# Tuning an antibody against a Pseudomonas NTF2 fold protein

The target is a Pseudomonas protein containing an NTF2 fold immunity protein domain, and the sequence here may cover just one domain. The site is a largely helical surface mixing charged and nonpolar side chains, together with a nearby loop and strand.

Target sequence: MTDKEVSLRALKNVNEFMAEMNSWEAEFFKVRKESLAGGGDDPAIKASFGGRLEKILNKFALKDKSNFGRLIDLGCVNPPTYDPQSDVIEVISVSGDEVVFQIQQTVGVEVTSRIVMVCKAGEWKIKKKESLGYDDKWKRSPL

Starting antibody Fv: VH: QITLKESGPTLVKPTQTLTLTCTFSGFSLATDDVDVSWIRQPPGKALEWLALIYSSGATTNNPSLKSRLTVTKDTSKNQVVLTMTNMDPVDTATYYCARVDFVRGLDYWGQGTLVTVSS VL: DIQMTQSPSSLSTSVGDRVTITCRASQGIAFALAWYQQKPGKAPKLLIYEADKLQSGVASRFSGSGSGTDFTFTISSLQPEDVATYFCQQYLSTPYTFGQGTKLEIK

A model of the two together, with the target as the first chain:
């Protein structure tokens, strides 16, 4: 499998992850905003959206304390953390079993991040995400 | 052997909602990982990508059309469905469905269906 | 959005001539670039993927090159059946975008 084919197979999975996370977060933000307007934070809503997030993370990411960190303190933002339509993706490095993507948000906070993809048992999964801090240092980030 | 076929109305009035169906032969949406895009082409003009639906059901729509587009799948009928609201004469085009191969691009296309939007 | 600028918009040349069509991306797309042939009344047909890979069943006179932002599609010796419109397309990220097309005709 060539470096080109490797990077495109990894790209498919990161794009699909971003699309699922975008849909999950946008819906969570809408439902949570409506709930708070009604006077409270509904535990059933958090449980439901937490379960959906866990399914996404299990599908696309290696199990890791940082990768799964959003399950501990469920938050959502608007605009969403991932936007496959406005985020700019670049391939930074490619090897036979590892691809690194750089993702530049162009809307909202405009965070620069890197996602490391690895191939495990024929499936491309997210190994880790790092975000560029104000001090120009890469810091481990939850997904 | 995979084939795709678009079906739906050929004439739609302005403001109506268009519903187009892409039917697969040779593969099963219930058991195969199939990703599908909708593309349109106004007569004599360039191709415009409309939407992508992943095998997981996640979707990404062309931002120029935003909330006008909904793409769903019906695994029991082996179909992917495009819904486009508030049709206008400028939406007159041939509409295609195509399989997405993320290594090779759009490797299988339906024949297309012309949708005319006029009073 | 990644915008694809294709040139020329039309081209008229003779059987046997070398044909060159260019495509420029507004930002880097690495090699995630495909070329399609579309004959009148027909769906597009994939010719080239990964910028320079020939799709199965496609004649060897078709080729592609480039990476990053600048890409070239070539027909080494034009044949009568090559009369068509040709499109480039990036598939690095959504929204997927197409060049405006090049209409190729024989003099």
């Amino acid at each position: 499998m060539t470096d080109k084919e490797v990077s495109l197979r990894a790209l498919k999975n990161v794009n699909e992850f971003m699309a699922e996370m975008n849909s999950w977060e946008a819906e969570f933000f809408k439902v949570r905003k409506e709930s708070l307007a009604g006077g409270g934070d509904d535990p059933a809503i958090k449980a439901s959206f937490g379960g959906r997030l866990e399914k996404i993370l299990n599908k696309f990411a290696l199990k890791d304390k940082s990768n799964f960190g959003r399950l501990i303190d469920l938050g959502c933002v608007n605009p969403p953390t991932y936007d496959p339509q406005s985020d700019v993706i670049e391939v930074i490095s490619v090897s036979g079993d590892e691809v690194v993507f750089q993702i530049q948000q162009t809307v909202g906070v405009e965070v620069t991040s890197r996602i490391v993809m690895v191939c495990k048992a024929g499936e491309w999964k997210i190994k880790k995400k790092e975000s560029l801090g104000y001090d120009d240092k890469w810091k481990r980030s939850p997904l | 052997q995979i084939t795709l076929k678009e079906s739906g109305p050929t004439l739609v009035k302005p403001t109506q909602t268009l519903t187009l169906t892409c039917t697969f032969s040779g593969f099963s949406l219930a058991t195969d990982d199939v990703d599908v895009s909708w593309i349109r082409q106004p007569p004599g003009k360039a191709l415009e990508w409309l939407a992508l639906i992943y095998s997981s059901g996640a979707t990404t729509n062309n931002p120029s059309l935003k909330s006008r587009l909904t793409v769903t799948k019906d695994t029991s009928k082996n179909q992917v469905v495009l819904t486009m609201t508030n049709m206008d004469p400028v939406d007159t085009a041939t509409y295609y469905c195509a399989r997405v191969d993320f290594v090779r691009g759009l490797d299988y296309w339906g024949q297309g269906t012309l949708v005319t939007v006029s009073s | 959005d990644i915008q694809m600028t294709q040139s020329p918009s039309s081209l008229s040349t003779s059987v046997g001539d070398r044909v060159t069509i260019t495509c420029r991306a507004s930002q880097g797309i690495a090699f995630a670039l495909a070329w399609y042939q579309q004959k009148p009344g027909k769906a597009p047909k994939l010719l080239i993927y990964e910028a320079d890979k020939l799709q199965s069943g496609v004649a060897s006179r078709f080729s592609g090159s480039g990476s990053g932002t600048d890409f070239t599609f070539t027909i080494s010796s034009l044949q009568p059946e090559d009369v068509a419109t040709y499109f480039c397309q990036q598939y690095l990220s959504t929204p997927y975008t197409f060049g405006q097309g090049t209409k190729l005709e024989i003099k």

All structures and outcomes described here are computed, and none has been measured. Numbering runs sequentially along each chain. Antibody residues are marked heavy or light, and the baseline is the best design so far, on which each mutant is built.

## Mutant 1

Heavy Tyr54 rests against target Asn15, Glu16 and Ala19, and heavy Phe102 against target Lys12. What happens when both rings grow, in heavy Tyr54Trp + heavy Phe102Trp?

Computed binding goes down sharply, and the starting design remains the baseline. The antibody cannot be placed reliably on the target. Crowding is plausible, but this pair alone cannot show which mutation is responsible.

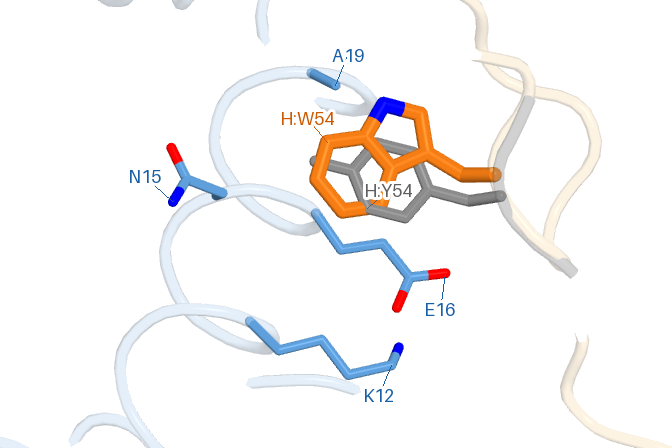
Heavy Tyr54Trp, with the old side chain in gray, the new in orange, and target Lys12, Asn15, Glu16 and Ala19 in blue. Each close-up shows one of several predicted models, with close polar atoms joined by dashes; a bond that most other predictions lack is treated as absent in the text.

## Mutant 2

Light Phe31, in CDR-L1, lies against target Lys4 and Leu8. How does light Phe31Asp fare, with a negative charge near that lysine?

It is predicted to bind far worse and is dropped. No dependable bound structure emerges. The ring probably covers the leucine and the lysine's carbon chain, which a short, charged aspartate cannot do.

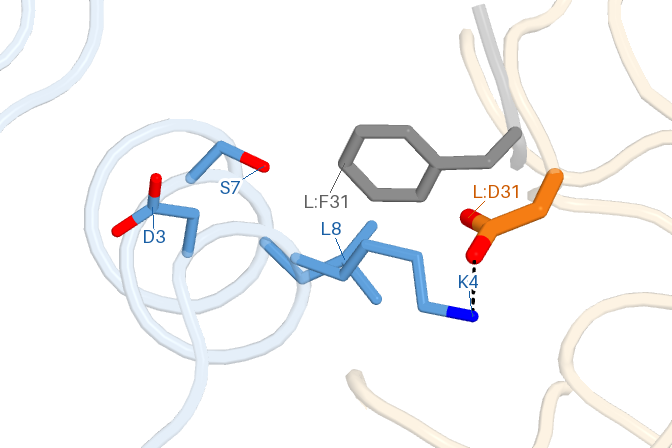
Light Phe31Asp with target Asp3, Lys4, Ser7 and Leu8.

## Mutant 3

Heavy Thr60, in CDR-H2, touches Gln85 in the target's loop. What does trading its hydroxyl for more hydrocarbon, heavy Thr60Ile, do?

The predicted effect is positive, and this becomes the baseline. Isoleucine keeps target Gln85 and adds Ala19 and Pro84. Bridging these nonpolar residues of helix and loop apparently outweighs the contacts that light Tyr91 and Leu92 lose.

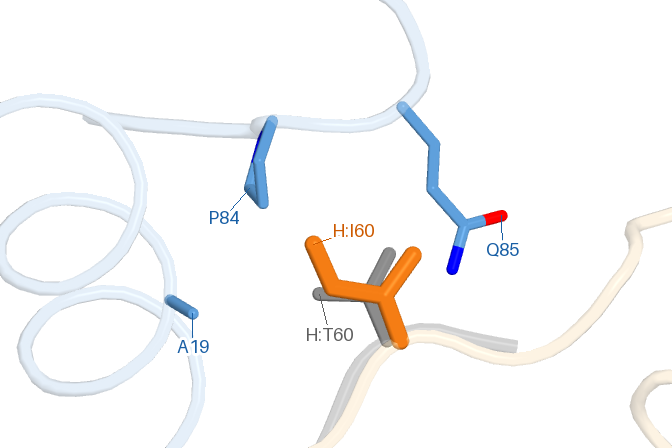
Heavy Thr60Ile with target Ala19, Pro84 and Gln85.

## Mutant 4

Heavy Phe102, in CDR-H3, leans on target Lys12. How does a polar replacement, heavy Phe102Gln, compare?

It is predicted to impair binding, so phenylalanine stays. Glutamine touches target Arg9 as well as Lys12, and heavy Asp33 gains a salt bridge to that lysine, so the contacts alone do not explain the loss. Perhaps a flat ring supports the lysine's carbon chain better than a flexible amide.

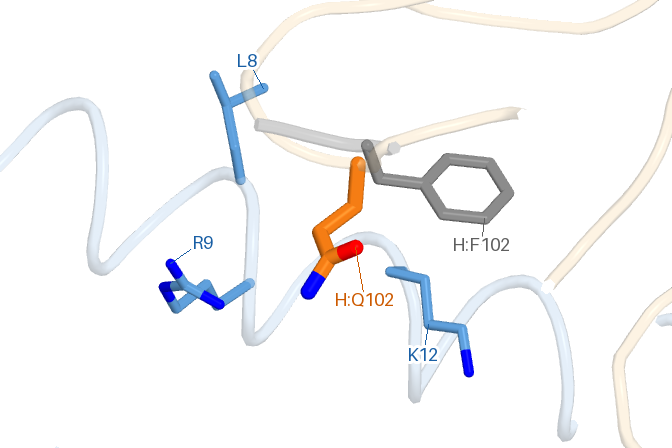
Heavy Phe102Gln with target Leu8, Arg9 and Lys12.

## Mutant 5

Heavy Ile60 spans target Ala19, Pro84 and Gln85, while heavy Phe102 meets target Lys12. What follows from heavy Ile60Thr + heavy Phe102Trp?

Computed binding goes down, and neither mutation is kept. Threonine loses target Ala19, while tryptophan still meets Lys12. Undoing the earlier gain may be explanation enough. This mutant does dock, and mutant 1 differs from it only by heavy Tyr54Trp, which suggests that mutation is disruptive, at least alongside heavy Trp102.

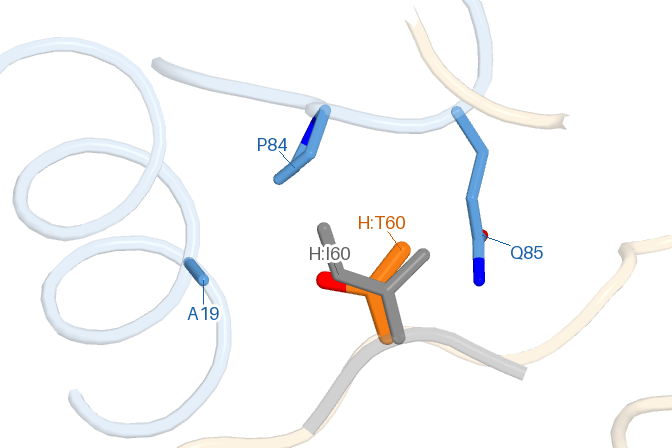
Heavy Ile60Thr with target Ala19, Pro84 and Gln85.

## Mutant 6

Light Phe31 covers target Lys4 and Leu8. What if it stays nonpolar but loses its ring, as in light Phe31Leu?

The predicted effect is strongly negative, and the baseline holds. The mutant finds no convincing position on the target. Since aspartate and leucine both fare badly, the spot seems to need the ring's size or flat shape as well as its nonpolar character.

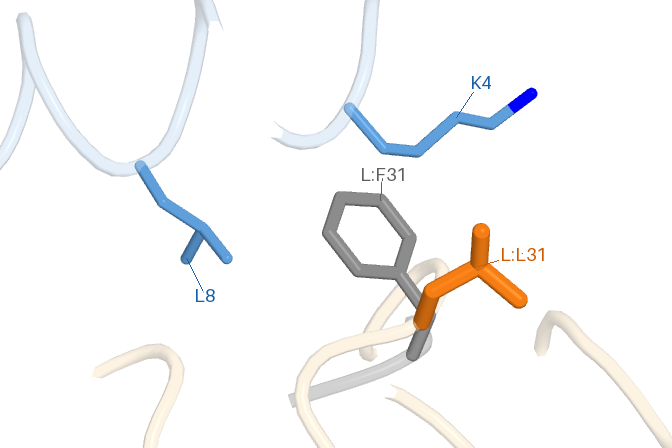
Light Phe31Leu with target Lys4 and Leu8.

## Mutant 7

Heavy Tyr54 now touches target Lys12 and Glu16, and heavy Ser56 hydrogen-bonds to target Glu16 and Glu20. How does this acidic patch receive heavy Tyr54Ser + heavy Ser56Lys?

The pair is predicted to bind much worse and is discarded. Its placement is too uncertain to read contacts from. Removing the ring may leave a gap, or lysine may be too long for serine's place, whatever its charge.

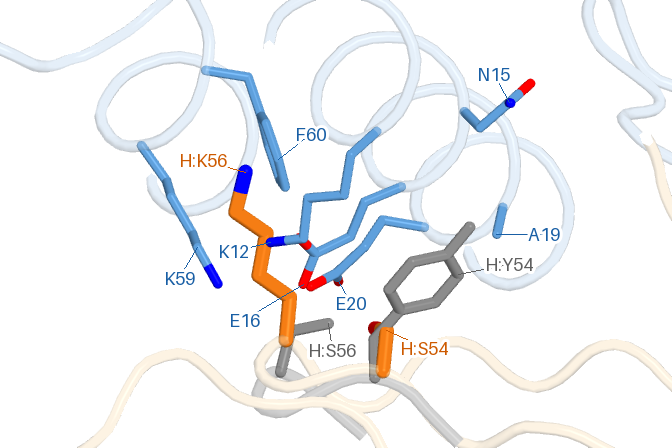
Heavy Tyr54Ser + heavy Ser56Lys, overlaid on the baseline's pose, with target residues including Lys12, Glu16, Glu20 and Lys59.

## Mutant 8

Heavy Val103 sits against target Glu5 and Arg9, while light Asp52 only grazes target Lys4. What comes of heavy Val103Pro + light Asp52Gly?

Computed binding drops steeply, leaving the baseline unchanged. No trustworthy complex is found. Proline restricts a backbone and glycine loosens one, so either could disturb its loop, and a negative charge near target Lys4 also disappears.

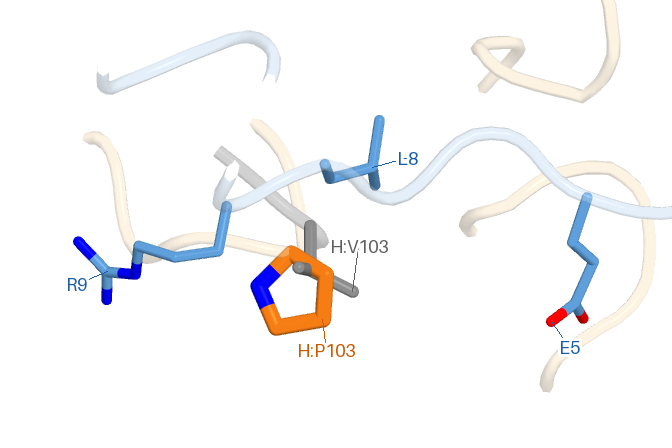
Heavy Val103Pro with target Glu5, Leu8 and Arg9.

## Mutant 9

Heavy Tyr54 contacts target Lys12 and Glu16, and heavy Ser55 just brushes that glutamate. Which way does heavy Tyr54Phe + heavy Ser55Asn move the design?

The pair is predicted to improve binding, and both mutations join the baseline. Phenylalanine settles on target Asn15, Glu16 and Ala19, while asparagine stays peripheral. Heavy Asp33 gains a salt bridge to target Lys12, and light Thr94 a hydrogen bond to the backbone of target Pro84. The interface may seat better overall, though neither mutation can be credited alone.

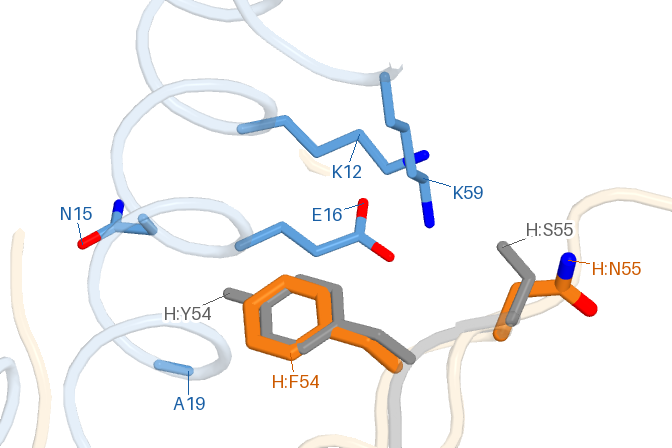
Heavy Tyr54Phe + heavy Ser55Asn with target Lys12, Asn15, Glu16 and Ala19.

## Mutant 10

Heavy Asp35, in CDR-H1, forms a salt bridge with target Lys12. What does an aromatic partner, heavy Asp35Tyr, change?

The mutant is predicted to bind far worse, so aspartate stays. Tyrosine touches the lysine and hydrogen-bonds to it, but both salt bridges vanish, including the one from heavy Asp33. Heavy Ser56 also loses its bond to target Glu16. A neutral contact seems a poor substitute for charge pairing here.

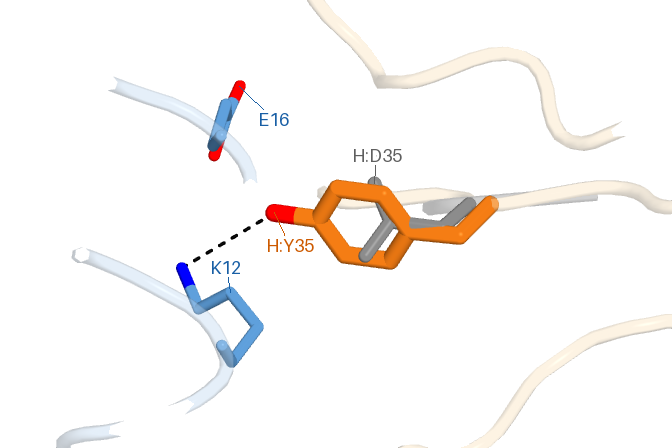
Heavy Asp35Tyr with target Lys12 and Glu16.

## Mutant 11

Light Ser93, in CDR-L3, has no lasting contact with the target. Does light Ser93Asn make a difference?

Computed binding goes up greatly, giving a new baseline. Asparagine lies against target Val88 and Ile89 and hydrogen-bonds to the latter's backbone. Its amide appears to reach a strand that serine could not. Elsewhere, heavy Ile60 and Pro63 gain contacts while heavy Ala58 and Asn61 lose some.

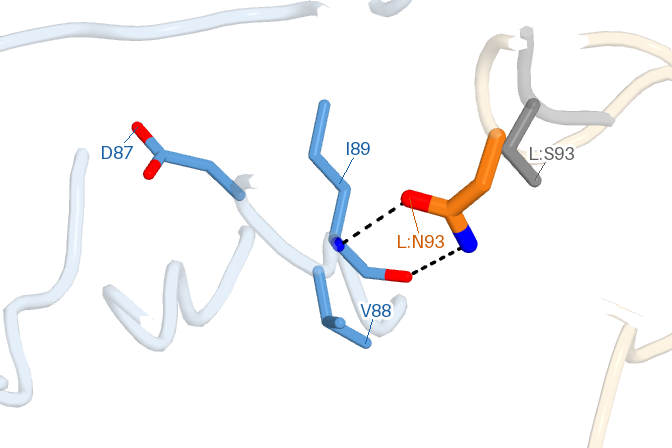
Light Ser93Asn with target Asp87, Val88 and Ile89.

## Mutant 12

Light Pro95 makes only glancing contact with target Gln85. What is the effect of light Pro95Thr?

It is predicted to impair binding severely and is set aside. Threonine contacts the glutamine more fully, but light Asn93 loses target Val88 and its bond to the Ile89 backbone. Proline probably holds CDR-L3 in the shape those contacts require.

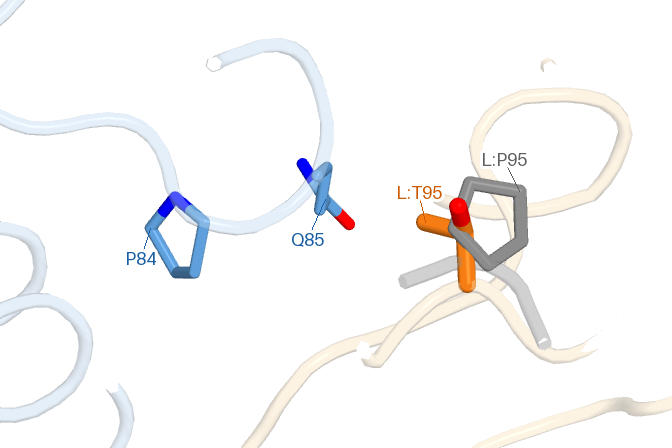
Light Pro95Thr with target Pro84 and Gln85.

## Mutant 13

Heavy Asp33 pairs with target Lys12, and light Leu92 skims target Leu11, Ile89 and Val91. How does heavy Asp33Trp + light Leu92Val fare?

The predicted effect is large and negative, so neither is carried forward. Tryptophan finds no stable contact, valine only grazes target Leu11, and heavy Asp35 loses its salt bridge too. Leaving target Lys12 unpaired is a likely cause, although the light mutation may contribute.

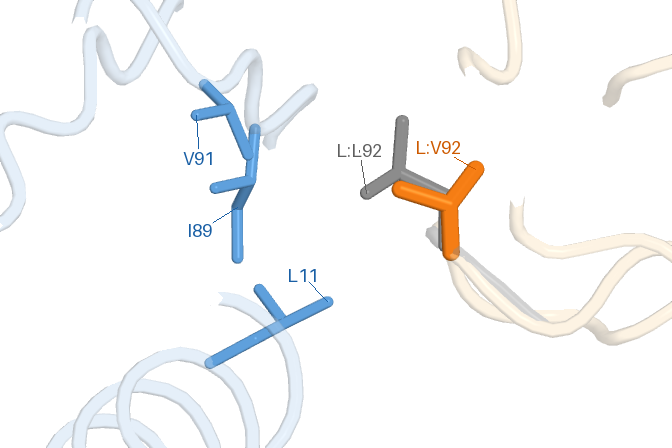
Light Leu92Val with target Leu11, Ile89 and Val91.

## Mutant 14

Heavy Ile60 touches target Ala19 and Pro84, and heavy Val103 touches target Glu5 and Arg9. What happens when both grow, in heavy Ile60Tyr + heavy Val103Ile?

Computed binding falls a long way, and the baseline stands. Both positions keep their partners, tyrosine adds contact with target Asn15 and a bond to its backbone, and isoleucine adds target Leu8. These gains do not explain the result, though either larger side chain might strain the fit.

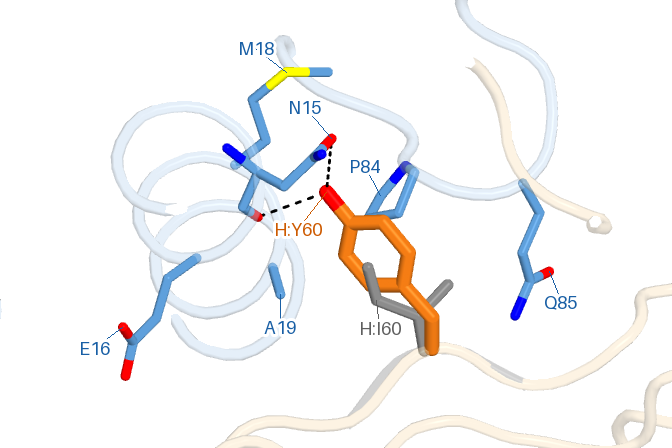
Heavy Ile60Tyr with target Asn15, Ala19, Pro84 and their neighbors.

## Mutant 15

Light Asn93 touches target Val88 and Ile89 and bonds to the Ile89 backbone. What does the longer reach of light Asn93Tyr bring?

This mutant is predicted to bind much worse, and asparagine is retained. Tyrosine contacts target Leu11, Ile89 and Glu90 and bonds to the Val91 backbone instead, while heavy Asp33 loses its salt bridge. Accommodating the ring may shift the rest of the interface.

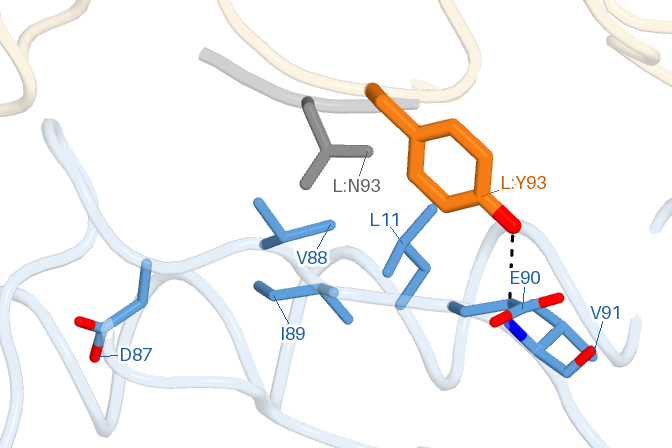
Light Asn93Tyr with target Leu11 and Asp87 through Val91.

## Mutant 16

Heavy Phe54 rests on target Asn15 and Glu16. How does the smaller, branched side chain of heavy Phe54Leu compare?

The predicted effect is strongly negative, so phenylalanine remains. Leucine keeps only target Glu16. That glutamate loses its bond to heavy Ser56 and ends up near the like charges of heavy Asp33 and Asp35. The ring may act as a spacer that keeps these polar groups suitably arranged.

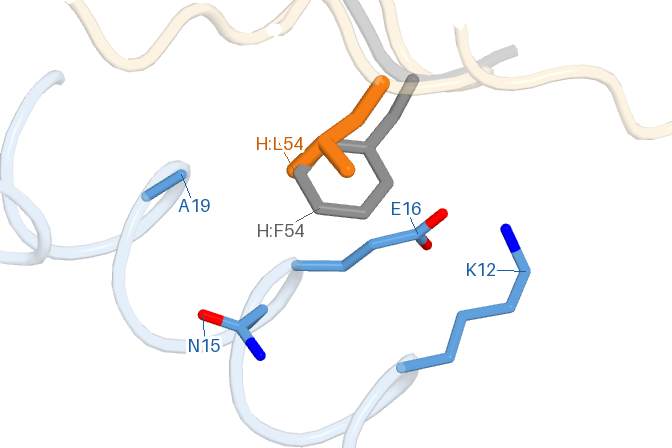
Heavy Phe54Leu with target Lys12, Asn15, Glu16 and Ala19.

## What this target wants from a binder

The best design is mutant 11, carrying heavy Tyr54Phe + heavy Ser55Asn + heavy Thr60Ile + light Ser93Asn. It is predicted to bind far better than the start, and its interface is modelled with confidence.

Final sequence: VH: QITLKESGPTLVKPTQTLTLTCTFSGFSLATDDVDVSWIRQPPGKALEWLALIFNSGATINNPSLKSRLTVTKDTSKNQVVLTMTNMDPVDTATYYCARVDFVRGLDYWGQGTLVTVSS VL: DIQMTQSPSSLSTSVGDRVTITCRASQGIAFALAWYQQKPGKAPKLLIYEADKLQSGVASRFSGSGSGTDFTFTISSLQPEDVATYFCQQYLNTPYTFGQGTKLEIK

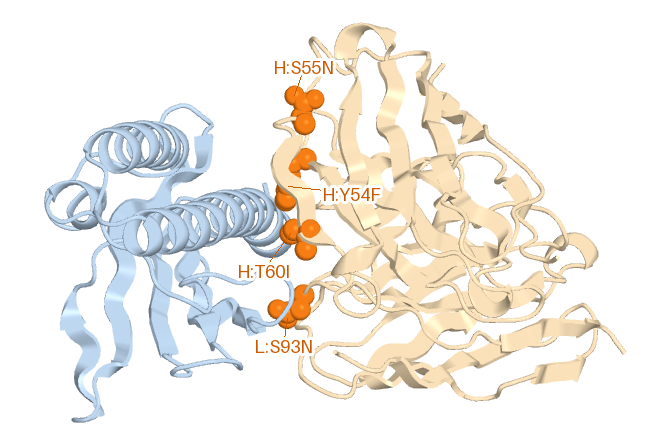
The final complex, with the target in pale blue, the antibody in pale orange and side chains that differ from the start as orange spheres.

Around target Lys12, the predictions favor two negative charges, heavy Asp33 and Asp35, plus the ring of heavy Phe102. Further along the helix, they favor a six-membered aromatic ring at heavy 54, beside a small heavy Ser56 that bonds to target Glu16 and Glu20. A medium-sized nonpolar residue, heavy Ile60, suits the span between target Ala19 and Pro84.

On the light chain, they favor aromatic Phe31 over target Lys4 and Leu8, and the compact amide of light Asn93 against the target's strand, with light Pro95 probably shaping the loop.

They disfavor removing the charges around target Lys12, replacing the contacting rings with nonaromatic side chains, and adding bulk where a residue already fits. Extra contacts alone are a poor guide, especially when they come at the cost of an existing salt bridge or the backbone bond to target Ile89.